# Mutating a minibinder against thioredoxin

Target, thioredoxin: MSISQVIDTSFHEEVINSRQPVLVDFWAPWCGPCRMIASTIDEIAHDYKDKLKVVKVNTDQNPTIATEYGIRSIPTVMIFINGKKVDTVVGAVPKLTLLNTLQKHLKST

Starting binder: GEEEKARRIVRKALKWFKEDLMKAKGDPAEFNSKLSFYVHMGISIVELLRRKGFIRLARRFRKGFYSILREVFQ

The two are predicted to dock like this:
Amino acid sequence: MSISQVIDTSFHEEVINSRQPVLVDFWAPWCGPCRMIASTIDEIAHDYKDKLKVVKVNTDQNPTIATEYGIRSIPTVMIFINGKKVDTVVGAVPKLTLLNTLQKHLKST
Amino acid sequence: GEEEKARRIVRKALKWFKEDLMKAKGDPAEFNSKLSFYVHMGISIVELLRRKGFIRLARRFRKGFYSILREVFQ
Repeated sequence: MSISQVIDTSFHEEVINSRQPVLVDFWAPWCGPCRMIASTIDEIAHDYKDKLKVVKVNTDQNPTIATEYGIRSIPTVMIFINGKKVDTVVGAVPKLTLLNTLQKHLKST
Repeated sequence: GEEEKARRIVRKALKWFKEDLMKAKGDPAEFNSKLSFYVHMGISIVELLRRKGFIRLARRFRKGFYSILREVFQ
């Protein structure tokens, strides 16, 4: 039911080595807009459970990964295909925006 | 090694902190959002550096961080 939290030491295995496309939600507990999209992320994880791996990275606890991938604001959603970042969505956007971005990459895979 | 990687992280973080706050000065909502993000990130970086034993680097990072805050609020 809950989406996996990924940390600095597990990011490579959980995201880069994943055989499924991965949606990564960069967030922090103090971030109001992050909480606003949390239900959208849960819905996507549920609706795409066989096609997409969804994980979360808490930037307060994982500054190495956040810095490495250039996270300069939250929420930020990144999409990885075959270990490569293929798209980034910054800010608390509507579900349709996330779905359109996601489906662009899932159709080409 | 690890200390060289940590120094690169510190440099990037300080650079981005300054750039983003300066760009956002004319937009209070964006400024507050960036400030919140970088204050929390800065605390996390100091804690990480101290846990890894990079005490001098942690002090340099904190000093640089406060220097940027002073410059931005002048």

All structures and changes in binding described here are computed predictions, not measurements.

## D20G and F37A

Q: Up, down or flat: where does predicted binding go after D20G and F37A, relative to the template (the best design so far, here the starting binder)?

A: Far down. In the template, Asp20 on binder helix 1 forms a salt bridge with target Arg72, while Phe37 on helix 2 packs against the target's Trp30, Ile71, Arg72, Ser73 and Ile74. The mutations remove both the charge and the ring, and no reliable pose emerges. Either loss could be responsible.

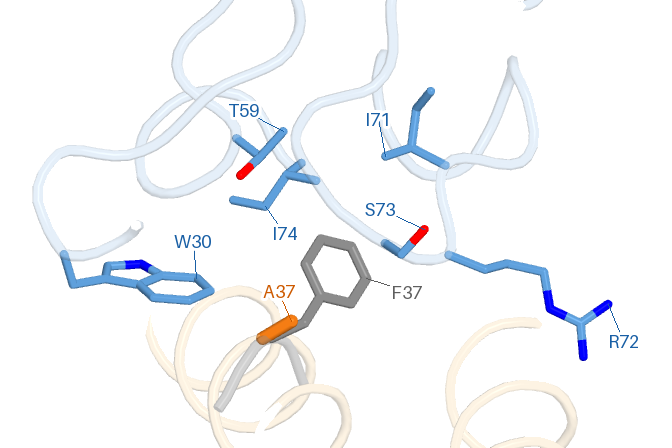
F37A overlaid on the template's pose, with the old side chain gray, the new one orange, and target residues including Trp30 and Ile71 to Ile74 blue. Here and below, any dashes link polar atoms that lie close in one sampled model; the discussion ignores those that don't recur across predictions.

## K12Y and H40V

Q: What do K12Y and H40V do to predicted affinity?

A: They lower it sharply, leaving the complex uncertain. Binder Lys12 normally lies against target Thr67, and binder His40 both packs on and hydrogen-bonds to target Trp30. Valine's side chain cannot make that bond, which may matter, though the tyrosine could also contribute.

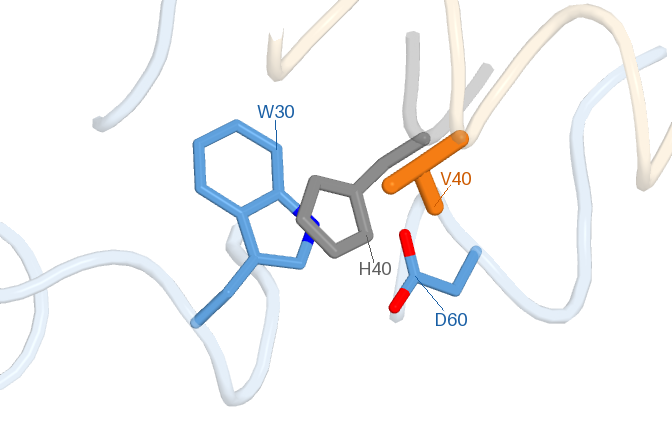
H40V beside target Trp30 and Asp60.

## A6L and S36A

Q: Are A6L and S36A an upgrade over the template for predicted binding?

A: Yes, and this design becomes the template. On helix 1, Leu6 grazes target Thr64, where alanine had no lasting contact. On helix 2, Ala36 touches target Trp30 more lightly than serine did. These small shifts hardly explain the gain, although alanine does favor helices more than serine.

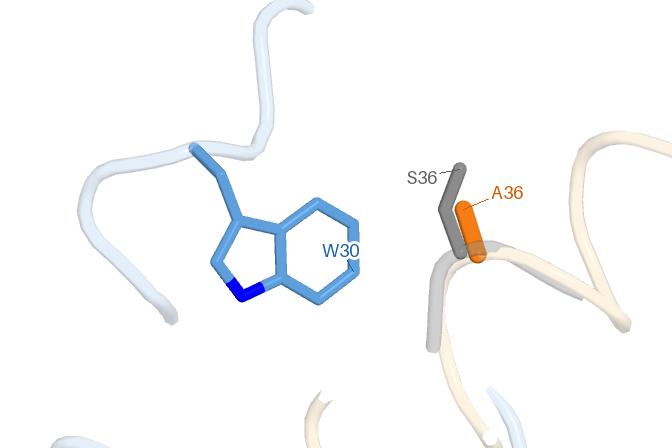
S36A beside target Trp30.

## K12W and A36G

Q: True or false: with K12W and A36G, the binder is no longer predicted to bind as well as the template.

A: True, by a wide margin. Trp12 rests on target Thr67 as lysine did, but Gly36 loses touch with target Trp30, and binder Glu19 loses its salt bridge to target Arg72. Glycine may loosen helix 2, or the bulky tryptophan may shift helix 1.

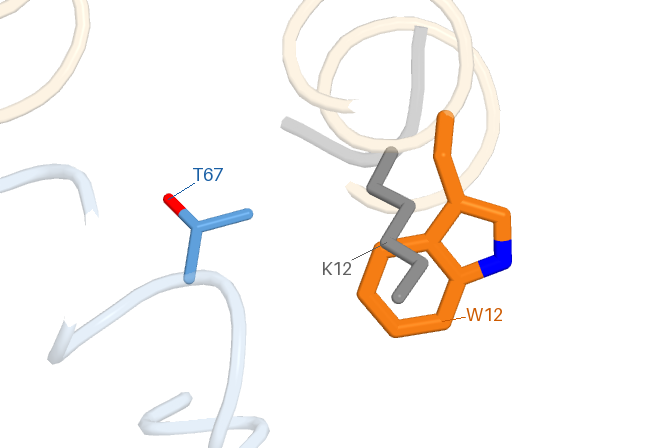
K12W beside target Thr67.

## D20H and Y38L

Q: Is the design with D20H and Y38L a predicted gain, a loss or neutral for binding?

A: A large loss, with no dependable pose. Both original binder residues engage target Arg72, Asp20 through a salt bridge and Tyr38 through packing. Histidine lacks the negative charge and leucine the flat ring, so the arginine probably loses support.

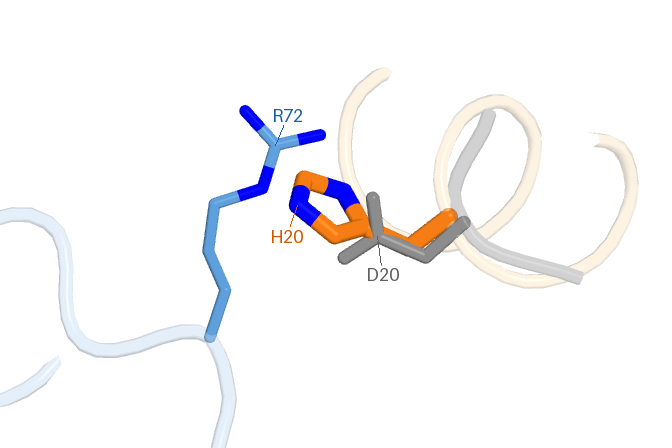
D20H overlaid on the template's pose, near target Arg72.

## E19D and F37Y

Q: True or false: E19D and F37Y change predicted binding very little.

A: True, and the template stays. The shorter Asp19 only brushes target Arg72, giving up the salt bridge. Tyr37 keeps phenylalanine's contacts, reaches target Thr59 and hydrogen-bonds to the backbone of target Ile71, while binder His40 adds packing on target Asp60. Gains and losses may cancel, but this site seems to accept another aromatic ring.

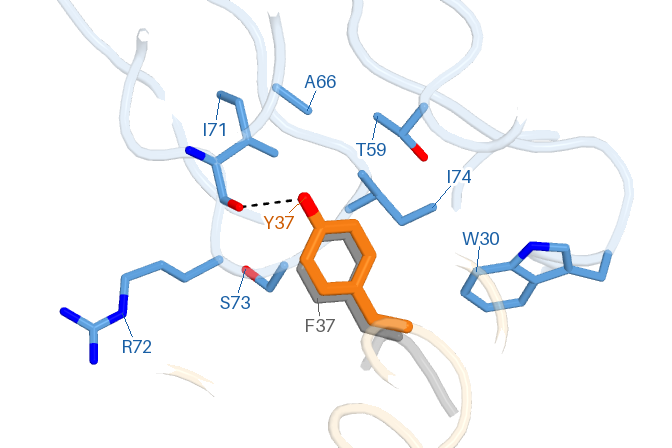
F37Y among target residues including Trp30, Thr59 and Ile71 to Ile74.

## I45G and L48H

Q: Up, down or flat: what is expected of binding after I45G and L48H?

A: Down. Ile45 and Leu48 on binder helix 2 both cover target Pro63. His48 keeps that contact and hydrogen-bonds to target Thr64, but Gly45 scarcely reaches the proline. Binder Ile9 also leaves target Thr64, and binder Tyr38 leaves target Arg72. The new bond apparently cannot repay the lost packing.

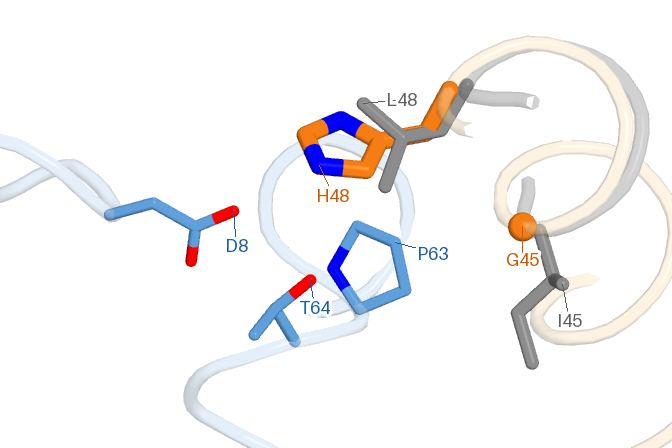
L48H and I45G near target Asp8, Pro63 and Thr64.

## W16E and I45F

Q: What effect do W16E and I45F have on modelled affinity?

A: They raise it, and both are carried forward. Phe45 extends beyond target Pro63 to Thr64 and Thr67. Glu16 retains tryptophan's packing on target Arg72 but gives up Thr67 and Gly70. Binder Lys12 gains a hydrogen bond to the target's Thr67 backbone, and binder His40 meets target Asp60, while binder Tyr38 leaves the arginine. The phenylalanine's broader coverage is a plausible cause, though not an isolated one.

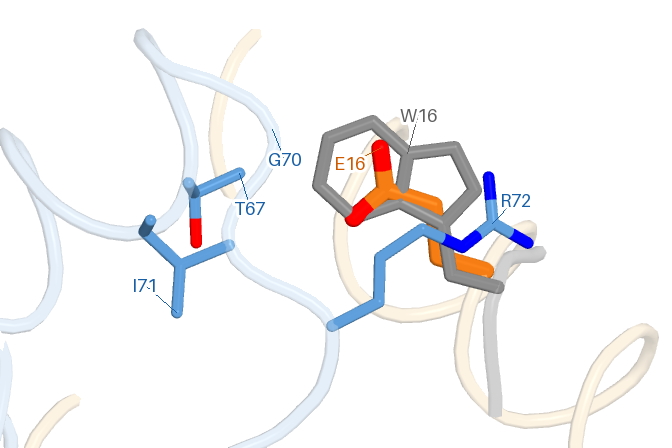
W16E near target Thr67, Gly70, Ile71 and Arg72.

## F37R and F45M

Q: Do F37R and F45M upgrade the template's predicted binding?

A: No, they are a severe downgrade, and no convincing complex forms. Arginine brings positive charge to the ring's site between target Trp30 and Arg72, where repulsion seems likely. Methionine replaces the other ring, over target Pro63, with a flexible chain.

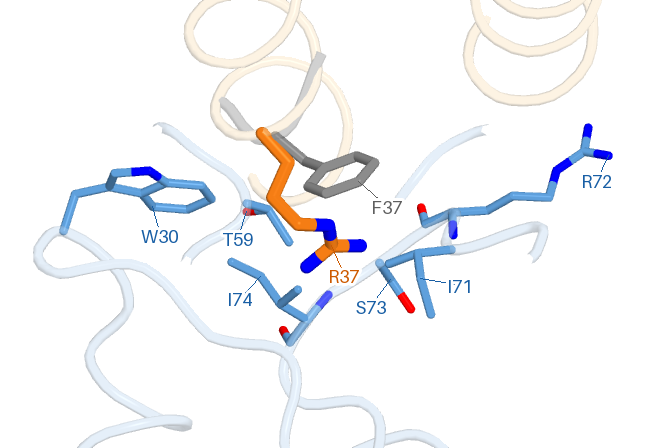
F37R overlaid on the template's pose, near target Trp30 and Ile71 to Ile74.

## F37M and L48M

Q: True or false: with F37M and L48M, computed binding falls short of the template's.

A: True, far short, and the pose is unresolved. Binder Leu48 only skims target Pro63 and Thr64 in this template, so suspicion falls on the loss of Phe37. Methionine is hydrophobic too, which suggests that the site by target Trp30 also needs a ring's flat shape.

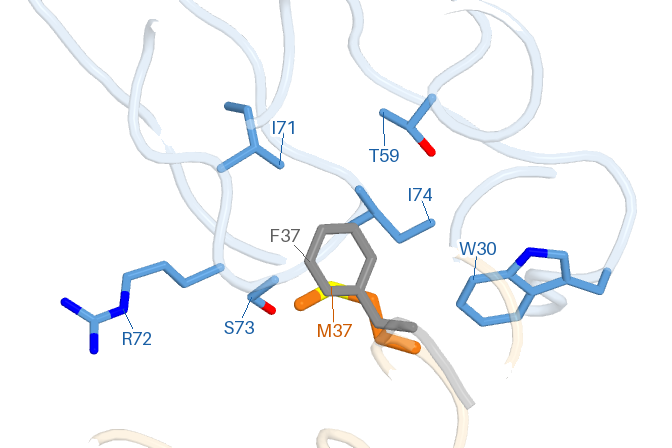
F37M near target Trp30, Thr59 and Ile71 to Ile74.

## A13V and L48F

Q: Gain, loss or neutral: which label fits predicted binding with A13V and L48F?

A: Loss, and a large one. Both larger side chains turn glancing contacts into packing, Val13 on target Thr67 and Phe48 on target Pro63 and Thr64. Yet the binder's His40, Ser44 and Phe45 lose contact with the target's Asp60, Pro63 and Thr64, respectively. The added bulk may prop helix 2 away from the surface.

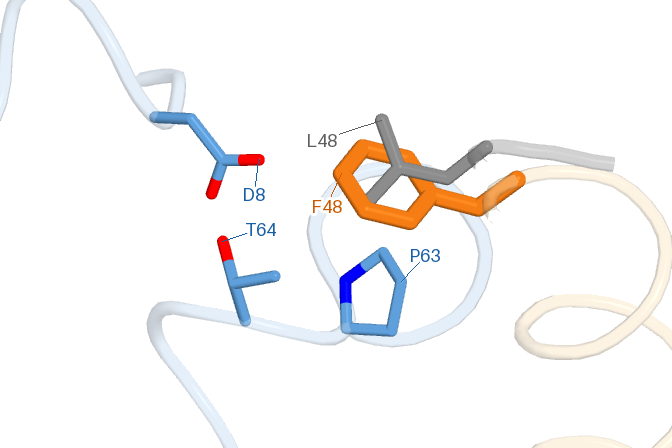
L48F near target Asp8, Pro63 and Thr64.

## E16G and F45I

Q: True or false: compared with the template, E16G and F45I make little difference to modelled binding.

A: False; it deteriorates greatly. Gly16 hardly meets target Arg72, and Ile45 keeps target Pro63 but loses Thr64 and Thr67. Binder Ala36 and His40 also slip from target Trp30 and Asp60, respectively. A hydrogen bond from binder Lys12 to the target's Glu68 backbone and firmer packing of binder Leu48 on target Pro63 do not appear to compensate.

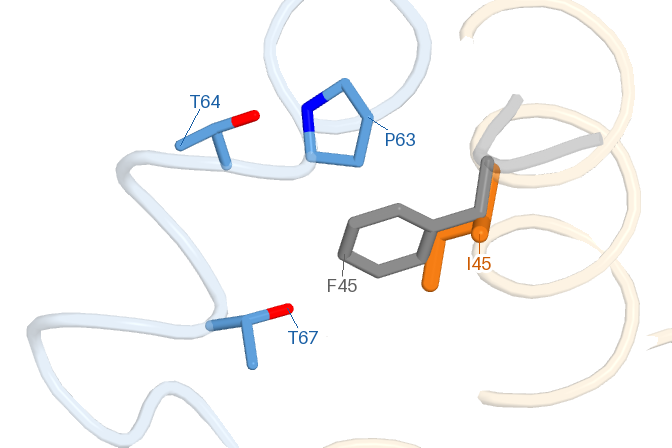
F45I beside target Pro63, Thr64 and Thr67.

## I9M, F45I and K63S

Q: Does predicted binding go up, down or stay flat after I9M, F45I and K63S?

A: Steeply down. Met9 keeps isoleucine's contacts with target Thr64 and Thr67 but loses Glu68. Ile45 again reaches only target Pro63, where binder Leu48 packs more closely. Binder position 63, on helix 3, has no stable target contact before or after. The mutation shared with the previous design is F45I, which points toward the ring's value.

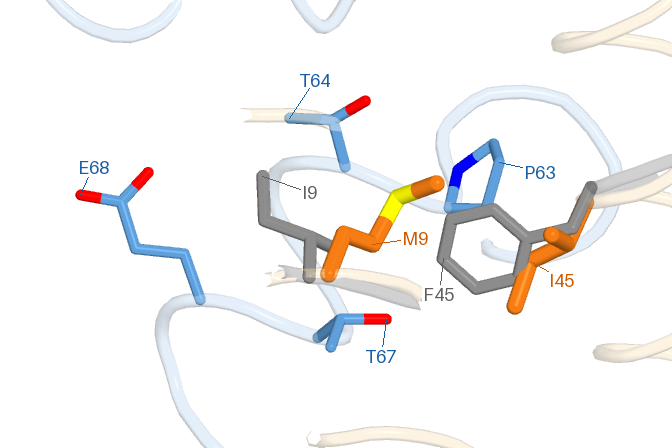
I9M and F45I near target Pro63, Thr64, Thr67 and Glu68.

## K5R, E16W and S44A

Q: What do K5R, E16W and S44A do to expected affinity?

A: They raise it, giving a new template. On helix 1, Arg5 preserves lysine's salt bridge to target Glu68, and Trp16 again spans target Thr67, Gly70 and Arg72. Ala44 still packs on target Asp60 and Pro63, without serine's hydrogen bond to the Asp60 backbone. Binder Lys12 also loses its bond to the target's Thr67 backbone. Restored packing may outweigh both bonds, but no mutation can be credited alone.

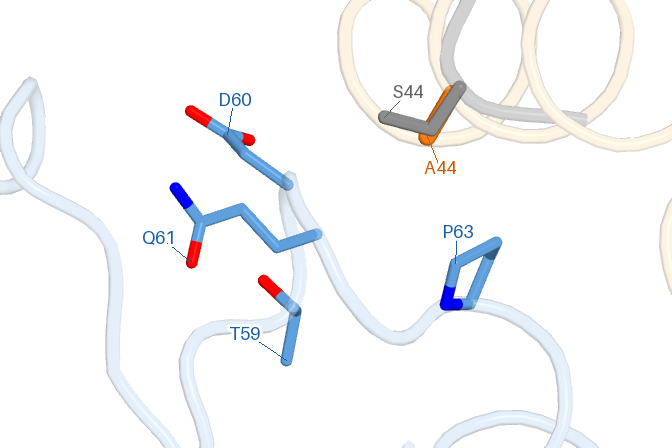
S44A near target Thr59, Asp60, Gln61 and Pro63.

## I9M, F37Y and F45M

Q: Is the combination of I9M, F37Y and F45M an upgrade for computed binding?

A: No, it is a downgrade. Met9 and Met45 keep their predecessors' contacts, and Tyr37 again adds target Thr59 and a hydrogen bond to the target's Ile71 backbone. Binder Leu48 gains target Thr64, but binder Lys12 and Met41 lose target Thr67 and Ala66, respectively. The flexible methionines may fit less snugly, though the contacts leave the cause open.

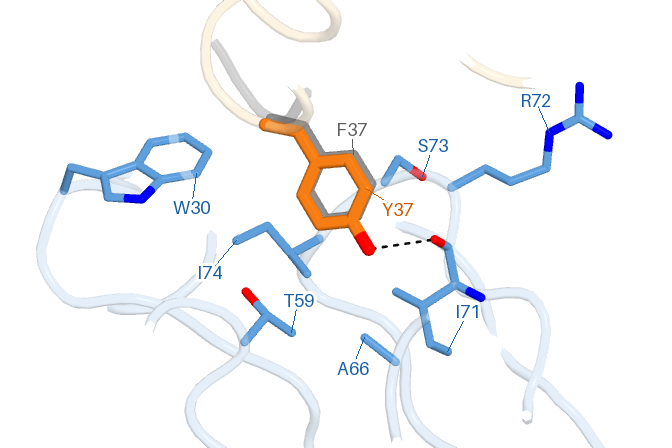
F37Y among target residues including Trp30, Ala66 and Ile71 to Ile74.

## E19Y, D20W and M41V

Q: True or false: with E19Y, D20W and M41V, the binder is no longer expected to match the template's affinity.

A: True; it falls far behind and finds no credible pose. Aromatic side chains replace both acids that pair with target Arg72. The shorter, branched valine may also fail to reach target Pro63 and Ala66 as binder Met41 does.

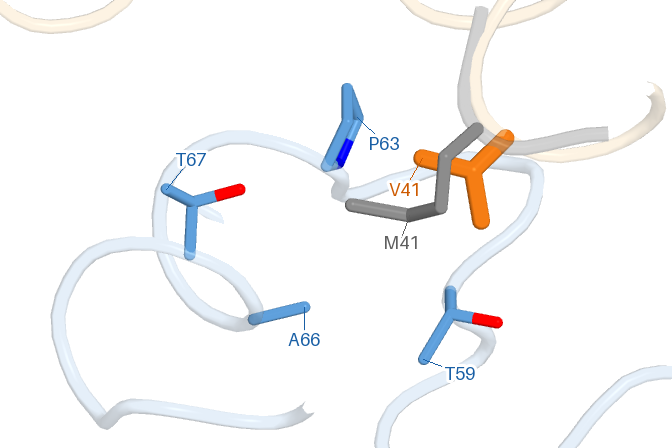
M41V overlaid on the template's pose, near target Thr59, Pro63, Ala66 and Thr67.

## K34N and M41E

Q: For predicted binding, do K34N and M41E count as gain, loss or neutral?

A: A heavy loss, with the pose uncertain. Binder Lys34 hydrogen-bonds to the backbone of target Arg72, a distance asparagine may not span. Glu41 would place a charge against the target's nonpolar Pro63 and Ala66, which is probably costly.

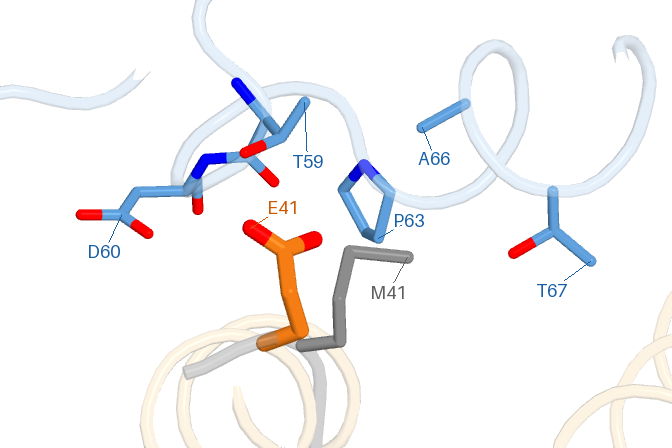
M41E overlaid on the template's pose, near target residues including Asp60, Pro63 and Ala66.

## What thioredoxin wants from a binder

The best design is the template reached with K5R, E16W and S44A. It differs from the start by K5R, A6L, S36A, S44A and I45F, has a confidently modelled interface, and is predicted to bind far better.

Final binder: GEEERLRRIVRKALKWFKEDLMKAKGDPAEFNSKLAFYVHMGIAFVELLRRKGFIRLARRFRKGFYSILREVFQ

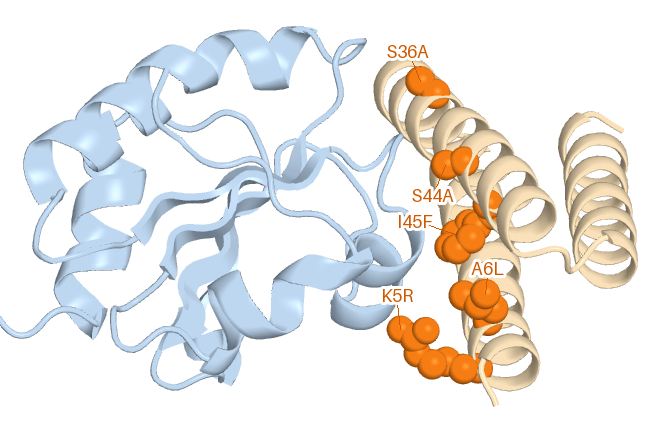
The final complex, with the target pale blue, the binder pale orange and side chains that differ from the start as orange spheres.

Because the mutations come in groups, preferences at single positions are inferences. On binder helix 2, the predictions favor an aromatic ring at 37, between target Trp30 and the Ile71 to Ile74 loop, and phenylalanine at 45, over target Pro63 and Thr64. They also favor keeping His40 against target Trp30, Met41 on target Pro63 and Ala66, and Lys34 at the target's Arg72 backbone. Small alanines suit positions 36 and 44.

On helix 1, they favor Glu19 and Asp20 around target Arg72, with Trp16 packing alongside, although glutamate at 16 also appears in an improved design. A positive residue at 5 pairs with target Glu68, and Ile9 and Lys12 cover target Thr67.

The predictions argue against glycine in the contacting helices, nonaromatic residues at 37, removing the charge at 20, shortening or charging Met41, and added bulk at 12, or at 13 and 48 together.